Target, a PadR N-terminal domain-containing transcription regulator from Mycoplasmatota (possibly one domain of the protein): MNDNKNVIFGDTLRGYTEKIILSILSNEDLYGYKINKIIETRTNHSLIFNEATLYTTFQRLEKFGYITSYWVKNDNLPKKKYYAITKEGVSFLANCKFEWKRTKELIDLFL

Starting binder, a 113-residue nanobody: QVQLVESGGGLVQPGRSLRLSCAASGYIFSYYTKAWYRQAPGKQRELVASISYAGTAKYADSVKGRFTISRDNGKNTVYLQMNSLKPEDTAVYYCNVGVQSYWGQGTQVTVSS

The two are predicted to dock like this:
């Protein structure tokens, strides 16, 4: 592993961005800024997505029915758009976790 | 509109248990995070427990190990099992759906000898 911890852009992780977002949303409903903050914090700033990439991903996930959204009003604050995982999203995430675990186990035999 | 109806509150002695239920009617409830909040006299409403559609639960430190939140997605219902009740748990308990978006009317829980 390279000891230099460089920022990894989302396109490098093609195919994983949706899974990461779904995993986070399986734990609670969140809005985009908070999702990005959780990713940044949990990866010790190794994974940072620009705002456009995240919102395009949210739109795709919603189009496929894996998440849904709703607006939250607070008295004196701007509305925030929250995302929630759906039944289909939970099922998709479960399959993703299974495939990842199998893939990791196989590759670990050689690395 | 979404209507949230709480039940199961009451007066109990310390150490006893209560089970709160919140039934939702309406079309937007099923996927949103569900939660129980409580408000004691003179205090602000505080989160007690929340549960995601996927079943992940979170708890306030003051109730961990004593309270259990659960949900039945097919019935659009969320529950709070409250064991080992203390006088400090005395409050109006509110059902919430959608991160403080939809609220029930509240049910009183009083723990007193």

The site combined a strand surface of the target (T68 to V72, Y82, A84, I85) with helix residues S26, N27, K87, E88 and V90 and loop residues E28, D29 and T86. The binder met it with all three CDRs: Y31, Y32 and T33 in CDR1; S52, Y53, A54, T56 and K58 in CDR2; and V99 in CDR3. Both chains are numbered sequentially, with no antibody scheme. All structures were predictions, and every effect on binding was computed from them rather than measured. Each step made substitutions in the incumbent, the best binder up to that point, and was compared with it.

Step 1 was S101A in CDR3, where the serine only grazed the target's Y70, W71 and V72. Predicted binding was improved, and the variant became the incumbent. The alanine packed against target Y70, probably because a small nonpolar group suits an aromatic neighbor better than a hydroxyl that needs a polar partner.

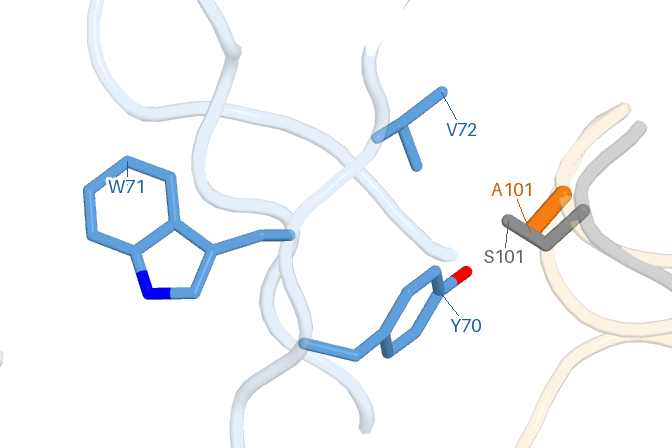
S101A beside target Y70, W71 and V72, with the old side chain in gray, the new one in orange and target residues in blue. The close-ups each come from a single predicted structure, whose polar contacts are dashed; some don't hold up in repeat predictions, and the text doesn't count them.

Step 2 combined Y32N+T33S+A54R. The binder's Y32 had rested on target Y70, T33 had hydrogen-bonded to and packed on target D29, and A54 had lain against target S26. The set was strongly disfavored by the calculation and was dropped. The binder could no longer be placed with confidence. Losing an aromatic contact or crowding S26 with a long arginine could have been responsible, but the three effects could not be separated.

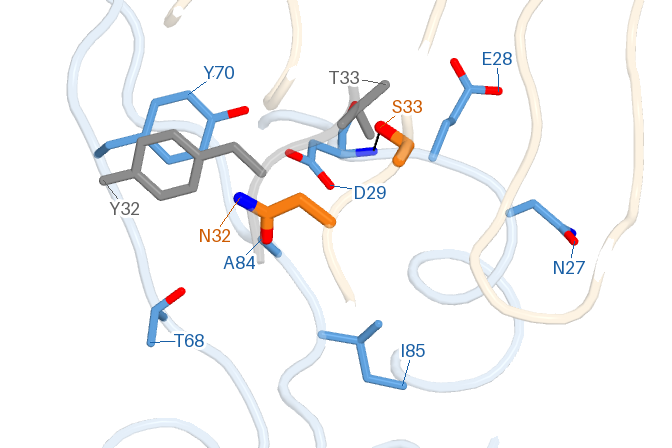
Y32N and T33S near target N27, E28, D29, T68 and Y70.

Step 3 was I28G+T33A+A57T. Neither I28 nor A57 of the binder had a stable contact with the target, while T33 bonded to D29 through both its backbone and its hydroxyl. This variant was predicted to bind better and took over as the incumbent. A33 kept the backbone hydrogen bond and the packing on target D29, and G28 and T57 made no lasting contact. The threonine hydroxyl thus appeared dispensable in this combination, though the contacts did not explain the gain and no single substitution could be credited.

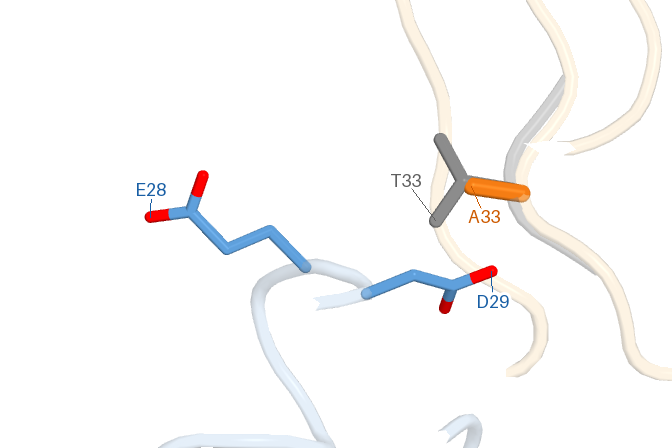
T33A next to target E28 and D29.

Step 4 tried Y31F+Y53D+G98R. The binder's Y31 had packed on target T68, T86 and K87, its Y53 on T86, K87 and V90, and G98 had just brushed Y70. Predicted binding was sharply reduced, so the incumbent stayed. No reliable complex emerged. The variant had lost a hydroxyl and an aromatic ring while gaining two charges, and any of these might have mattered.

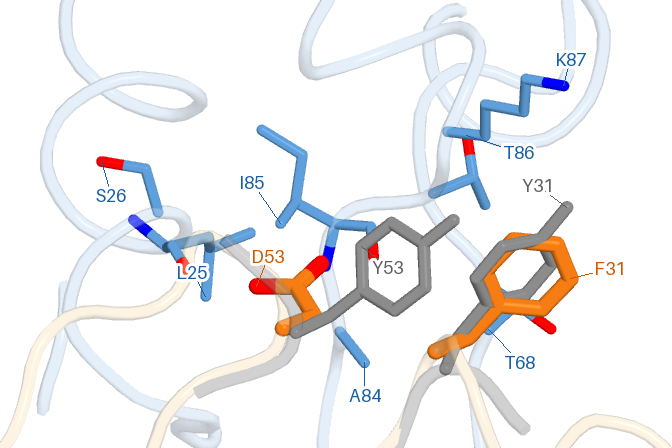
Y31F and Y53D, laid onto the incumbent's pose, near target S26, T68, T86 and K87.

In step 5, Y31L alone replaced the tyrosine lying against target T68, T86 and K87. It was expected to hurt binding badly and was discarded. With no trustworthy pose, the reason could only be inferred: leucine is hydrophobic, but its shorter, branched shape may not cover the threonines and the lysine's aliphatic chain as a flat ring does.

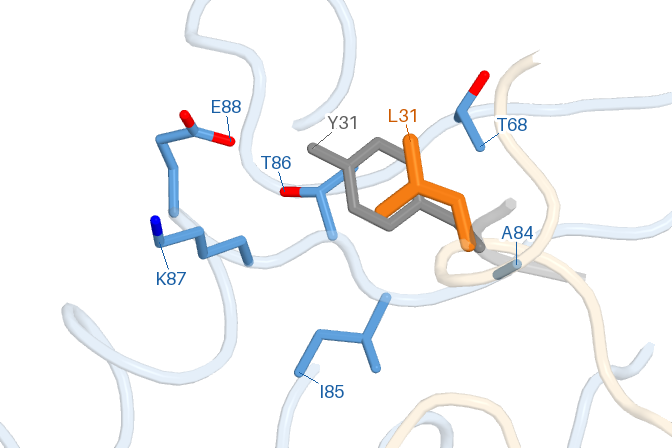
Y31L, laid onto the incumbent's pose, beside target T68, T86 and K87.

Step 6, Y31Q, put an amide in place of the same ring on the target's T68, T86 and K87. The calculation heavily disfavored it, leaving the incumbent in place. The binding position was again uncertain. Glutamine can form hydrogen bonds as tyrosine can, so that ability apparently did not make up for the missing ring.

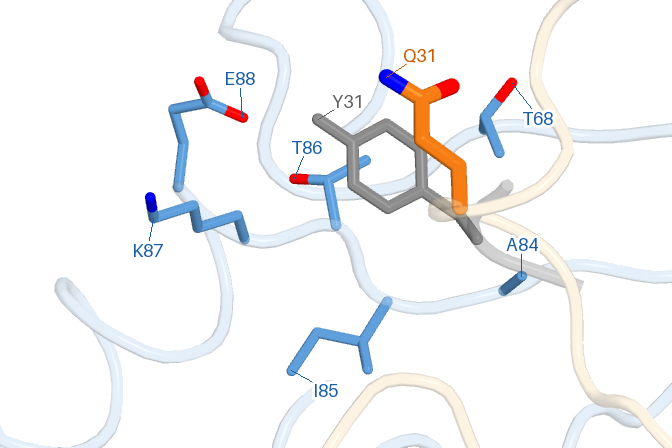
Y31Q beside target T68, T86, K87 and E88.

Step 7 was S52T in CDR2. The serine had hydrogen-bonded to the backbone of target S26 and packed on N27. Predicted binding was essentially unchanged, and the serine was retained. T52 kept the hydrogen bond and packed on target S26, N27 and E28, while the binder's T56 gained a bond to the S26 backbone. The preserved hydroxyl probably explained the tolerance, and the added contacts brought no evident benefit.

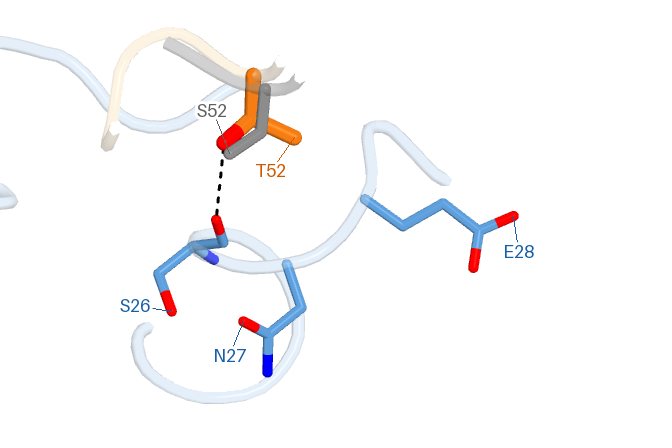
S52T against target S26, N27 and E28.

Step 8 was Y31E, exchanging the ring that packed on target T68, T86 and K87 for a carboxylate. It was predicted to diminish binding severely and was not kept. The model settled on no dependable arrangement. A glutamate might in principle have paired with K87, but it fared like leucine and glutamine, suggesting that tyrosine's broad packing surface mattered more than complementary charge.

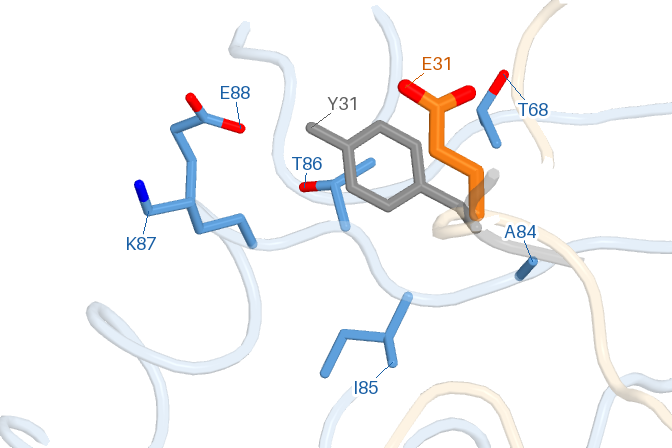
Y31E, laid onto the incumbent's pose, near target T68, T86, K87 and E88.

Step 9, Y53T, changed the CDR2 tyrosine that lay on target T86, K87 and V90. The variant was predicted to bind far worse and was set aside. It could not be docked convincingly. Threonine retains a hydroxyl but is much shorter, and probably could not span the surface from the T86 loop to V90 in the adjoining helix.

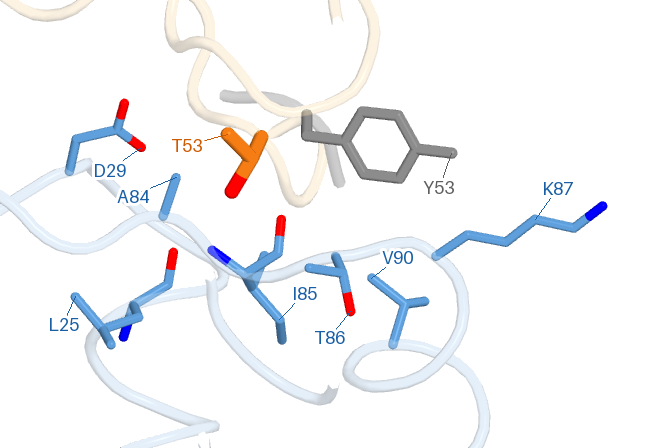
Y53T, laid onto the incumbent's pose, near target T86, K87 and V90.

Step 10 was S52E, at the serine bonded to the target's S26 backbone and touching N27. A large reduction in binding was predicted, and the incumbent stood. No credible pose was obtained. A carboxylate cannot donate a hydrogen bond as serine does, and here it would also have sat near the target's acidic E28 and D29, where repulsion seemed likely.

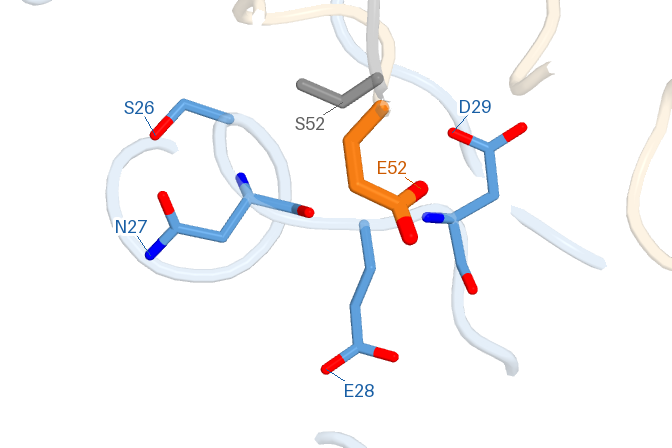
S52E, laid onto the incumbent's pose, beside target S26, N27, E28 and D29.

Step 11, S52P, placed proline at that same contact with target S26 and N27. It was disfavored by the calculation, less severely than glutamate, and was dropped. P52 still packed on N27 but made no hydrogen bond to S26. The binder's G55 gained a backbone-to-backbone bond with S26, whereas A54 lost its contact with S26 and T56 lost its bond and packing with N27. Proline seemed to have shifted CDR2 into a poorer fit.

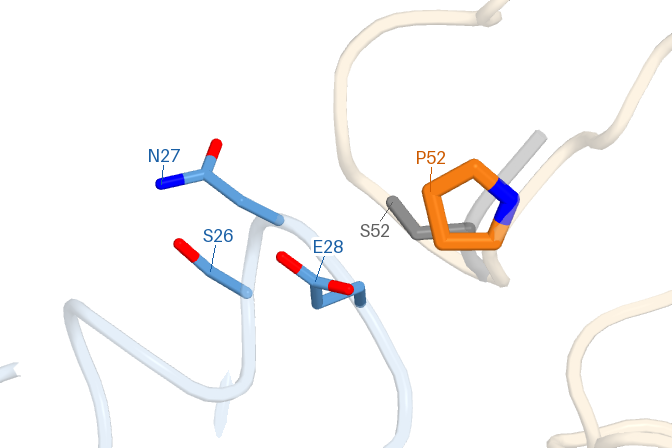
S52P next to target S26, N27 and E28.

Step 12 was Y53K, replacing the ring on target T86, K87 and V90 with a long, charged chain. Predicted binding fell steeply, so the tyrosine remained. The complex was too uncertain to show new contacts. Lysine has more reach than threonine, but neither offers a flat packing face, and a positive charge near target K87 may have added a further penalty.

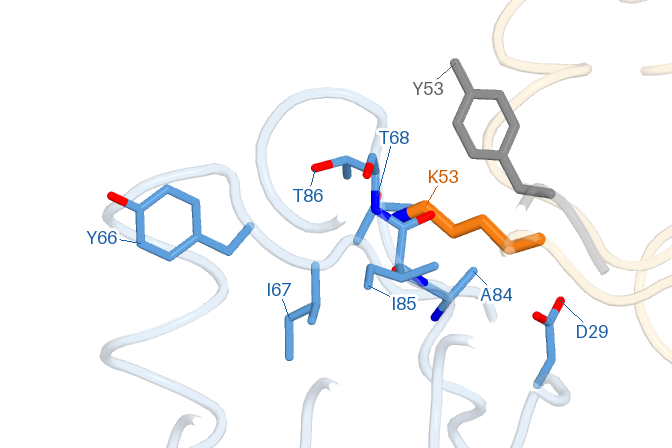
Y53K, laid onto the incumbent's pose, near target D29, T68, A84, I85 and T86.

Step 13 joined Y31H+Y53L+A101G. The two binder tyrosines had together covered target T68, T86, K87 and V90, and A101 had packed on Y70. The combination was expected to hurt binding greatly and was not carried forward. It gave no well-defined complex. All three substitutions shrank side chains in contact with the target, so lost packing was plausible, though their shares were unknown.

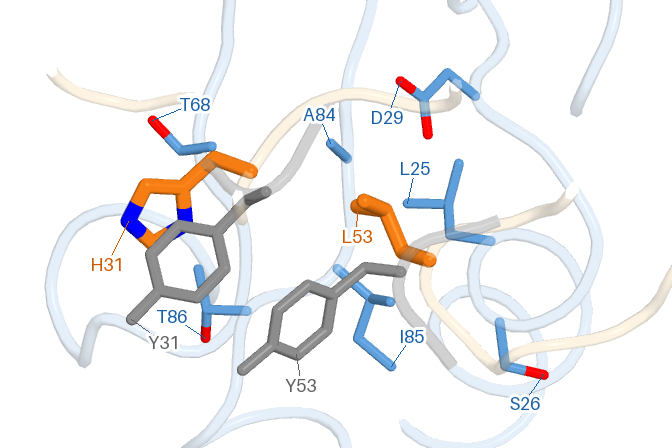
Y31H and Y53L, laid onto the incumbent's pose, near target S26, D29, T68 and T86.

Step 14 was F29S in CDR1, where the binder's phenylalanine had no persistent target contact. The substitution was predicted to boost binding, and this variant became the incumbent. The serine made no stable contact either, so the interface offered no direct explanation. An effect on the shape of the loop carrying Y31 and Y32 was possible but not shown.

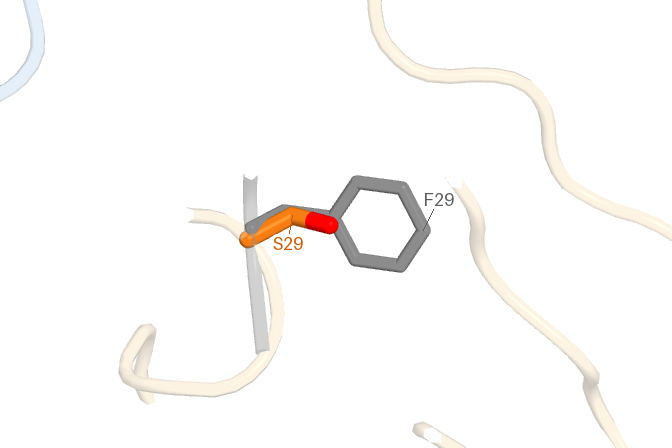
F29S, with no target residue close enough to be drawn.

Step 15 combined Y32M+S52Y+V99L. The binder's Y32 had packed on target Y70, and S52 had bonded to the S26 backbone and touched N27. V99 by then packed on target D29 and Y82 and made a backbone hydrogen bond to Y70. Predicted binding was reduced, and the incumbent was kept. M32 still touched Y70, Y52 packed on N27, E28 and D29 without the S26 bond, and L99 lay on V72 and Y82 without the Y70 bond. The binder's A33 and A101 also lost their packing on D29 and Y70, respectively. The larger residues at 52 and 99 may have displaced these close contacts, but none of the three substitutions was tested alone.

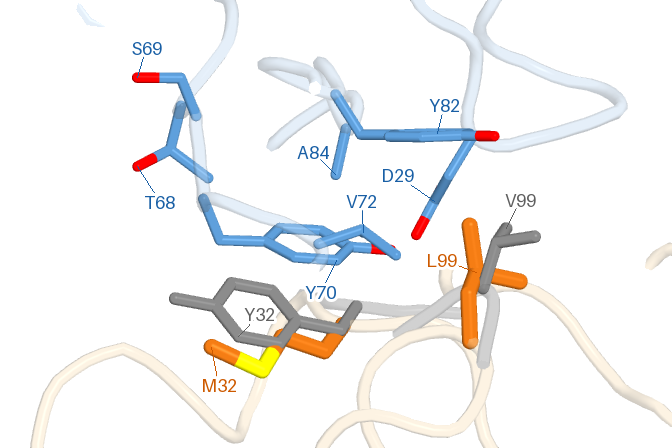
V99L and Y32M near target D29, Y70, V72 and Y82.

Step 16 was Y31R+Y53F+G98K, altering both tyrosines around target T86 and K87 and the glycine at the edge of Y70. The calculation disfavored it by a wide margin, and it was discarded. The binder's placement was unresolved. Losing the ring at 31 could have sufficed, given the single substitutions there, so the result did not establish whether phenylalanine could serve at 53 or lysine at 98.

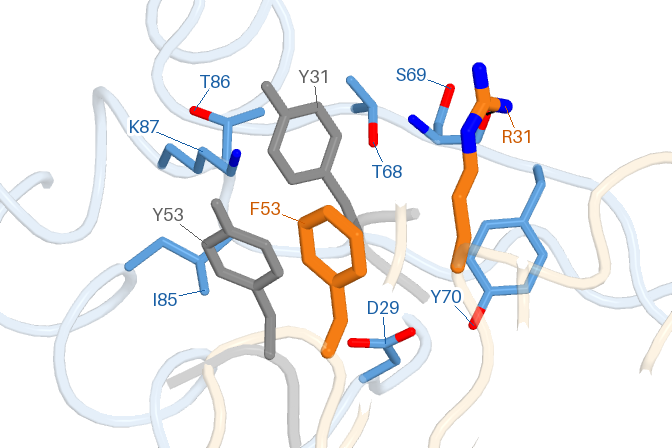
Y31R and Y53F near target D29, T68, Y70, T86 and K87.

Step 17, T56S, removed a methyl group from the CDR2 residue that hydrogen-bonded to and packed on target N27. Predicted binding stayed about level, and threonine was retained. S56 kept both interactions, suggesting that the methyl contributed little.

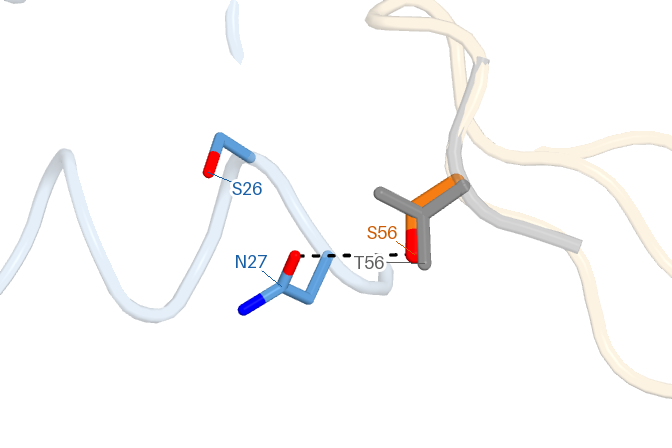
T56S beside target S26 and N27.

The best design was the incumbent from step 14, carrying I28G+F29S+T33A+A57T+S101A. It was predicted to bind far better than the starting nanobody, with a confidently modelled interface.

Final sequence: QVQLVESGGGLVQPGRSLRLSCAASGYGSSYYAKAWYRQAPGKQRELVASISYAGTTKYADSVKGRFTISRDNGKNTVYLQMNSLKPEDTAVYYCNVGVQAYWGQGTQVTVSS

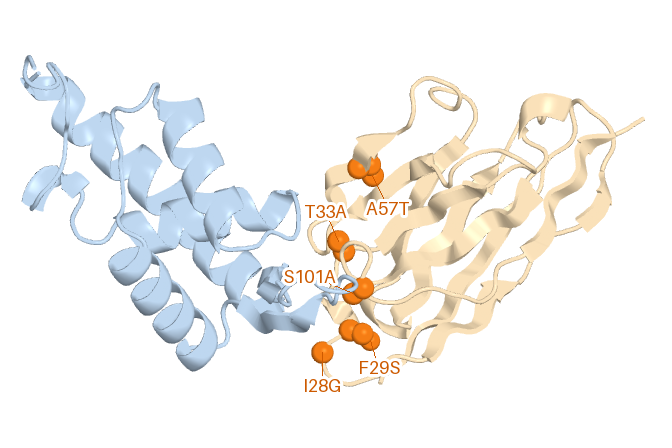
The whole final complex, with the target in pale blue, the binder in pale orange and side chains that differ from the start as orange spheres.

Against this target, the predictions favored tyrosines at binder positions 31 and 53, packed around target T86 and K87 and extending to T68 and V90, respectively. Every variant that changed either lost a confident pose, although other aromatics were tried only in combinations. Along target S26 and N27, they favored small hydroxyl side chains, with serine or threonine serving about equally at 52 and at 56. The binder's A54 on S26 and its K58 salt bridge with E28 completed that edge, though neither was tested alone.

At target Y70, alanine was favored over serine at binder position 101, alongside the retained Y32 and V99. Target D29 was held by the backbone and small side chain of A33. Away from the contacts, serine was favored over phenylalanine at binder position 29, while G28 and T57 were supported only together with A33. The predictions argued against nonaromatic replacements for Y31 or Y53, even with a seemingly complementary charge, against glutamate or proline at 52, and, less certainly, against added bulk at 52 and 99.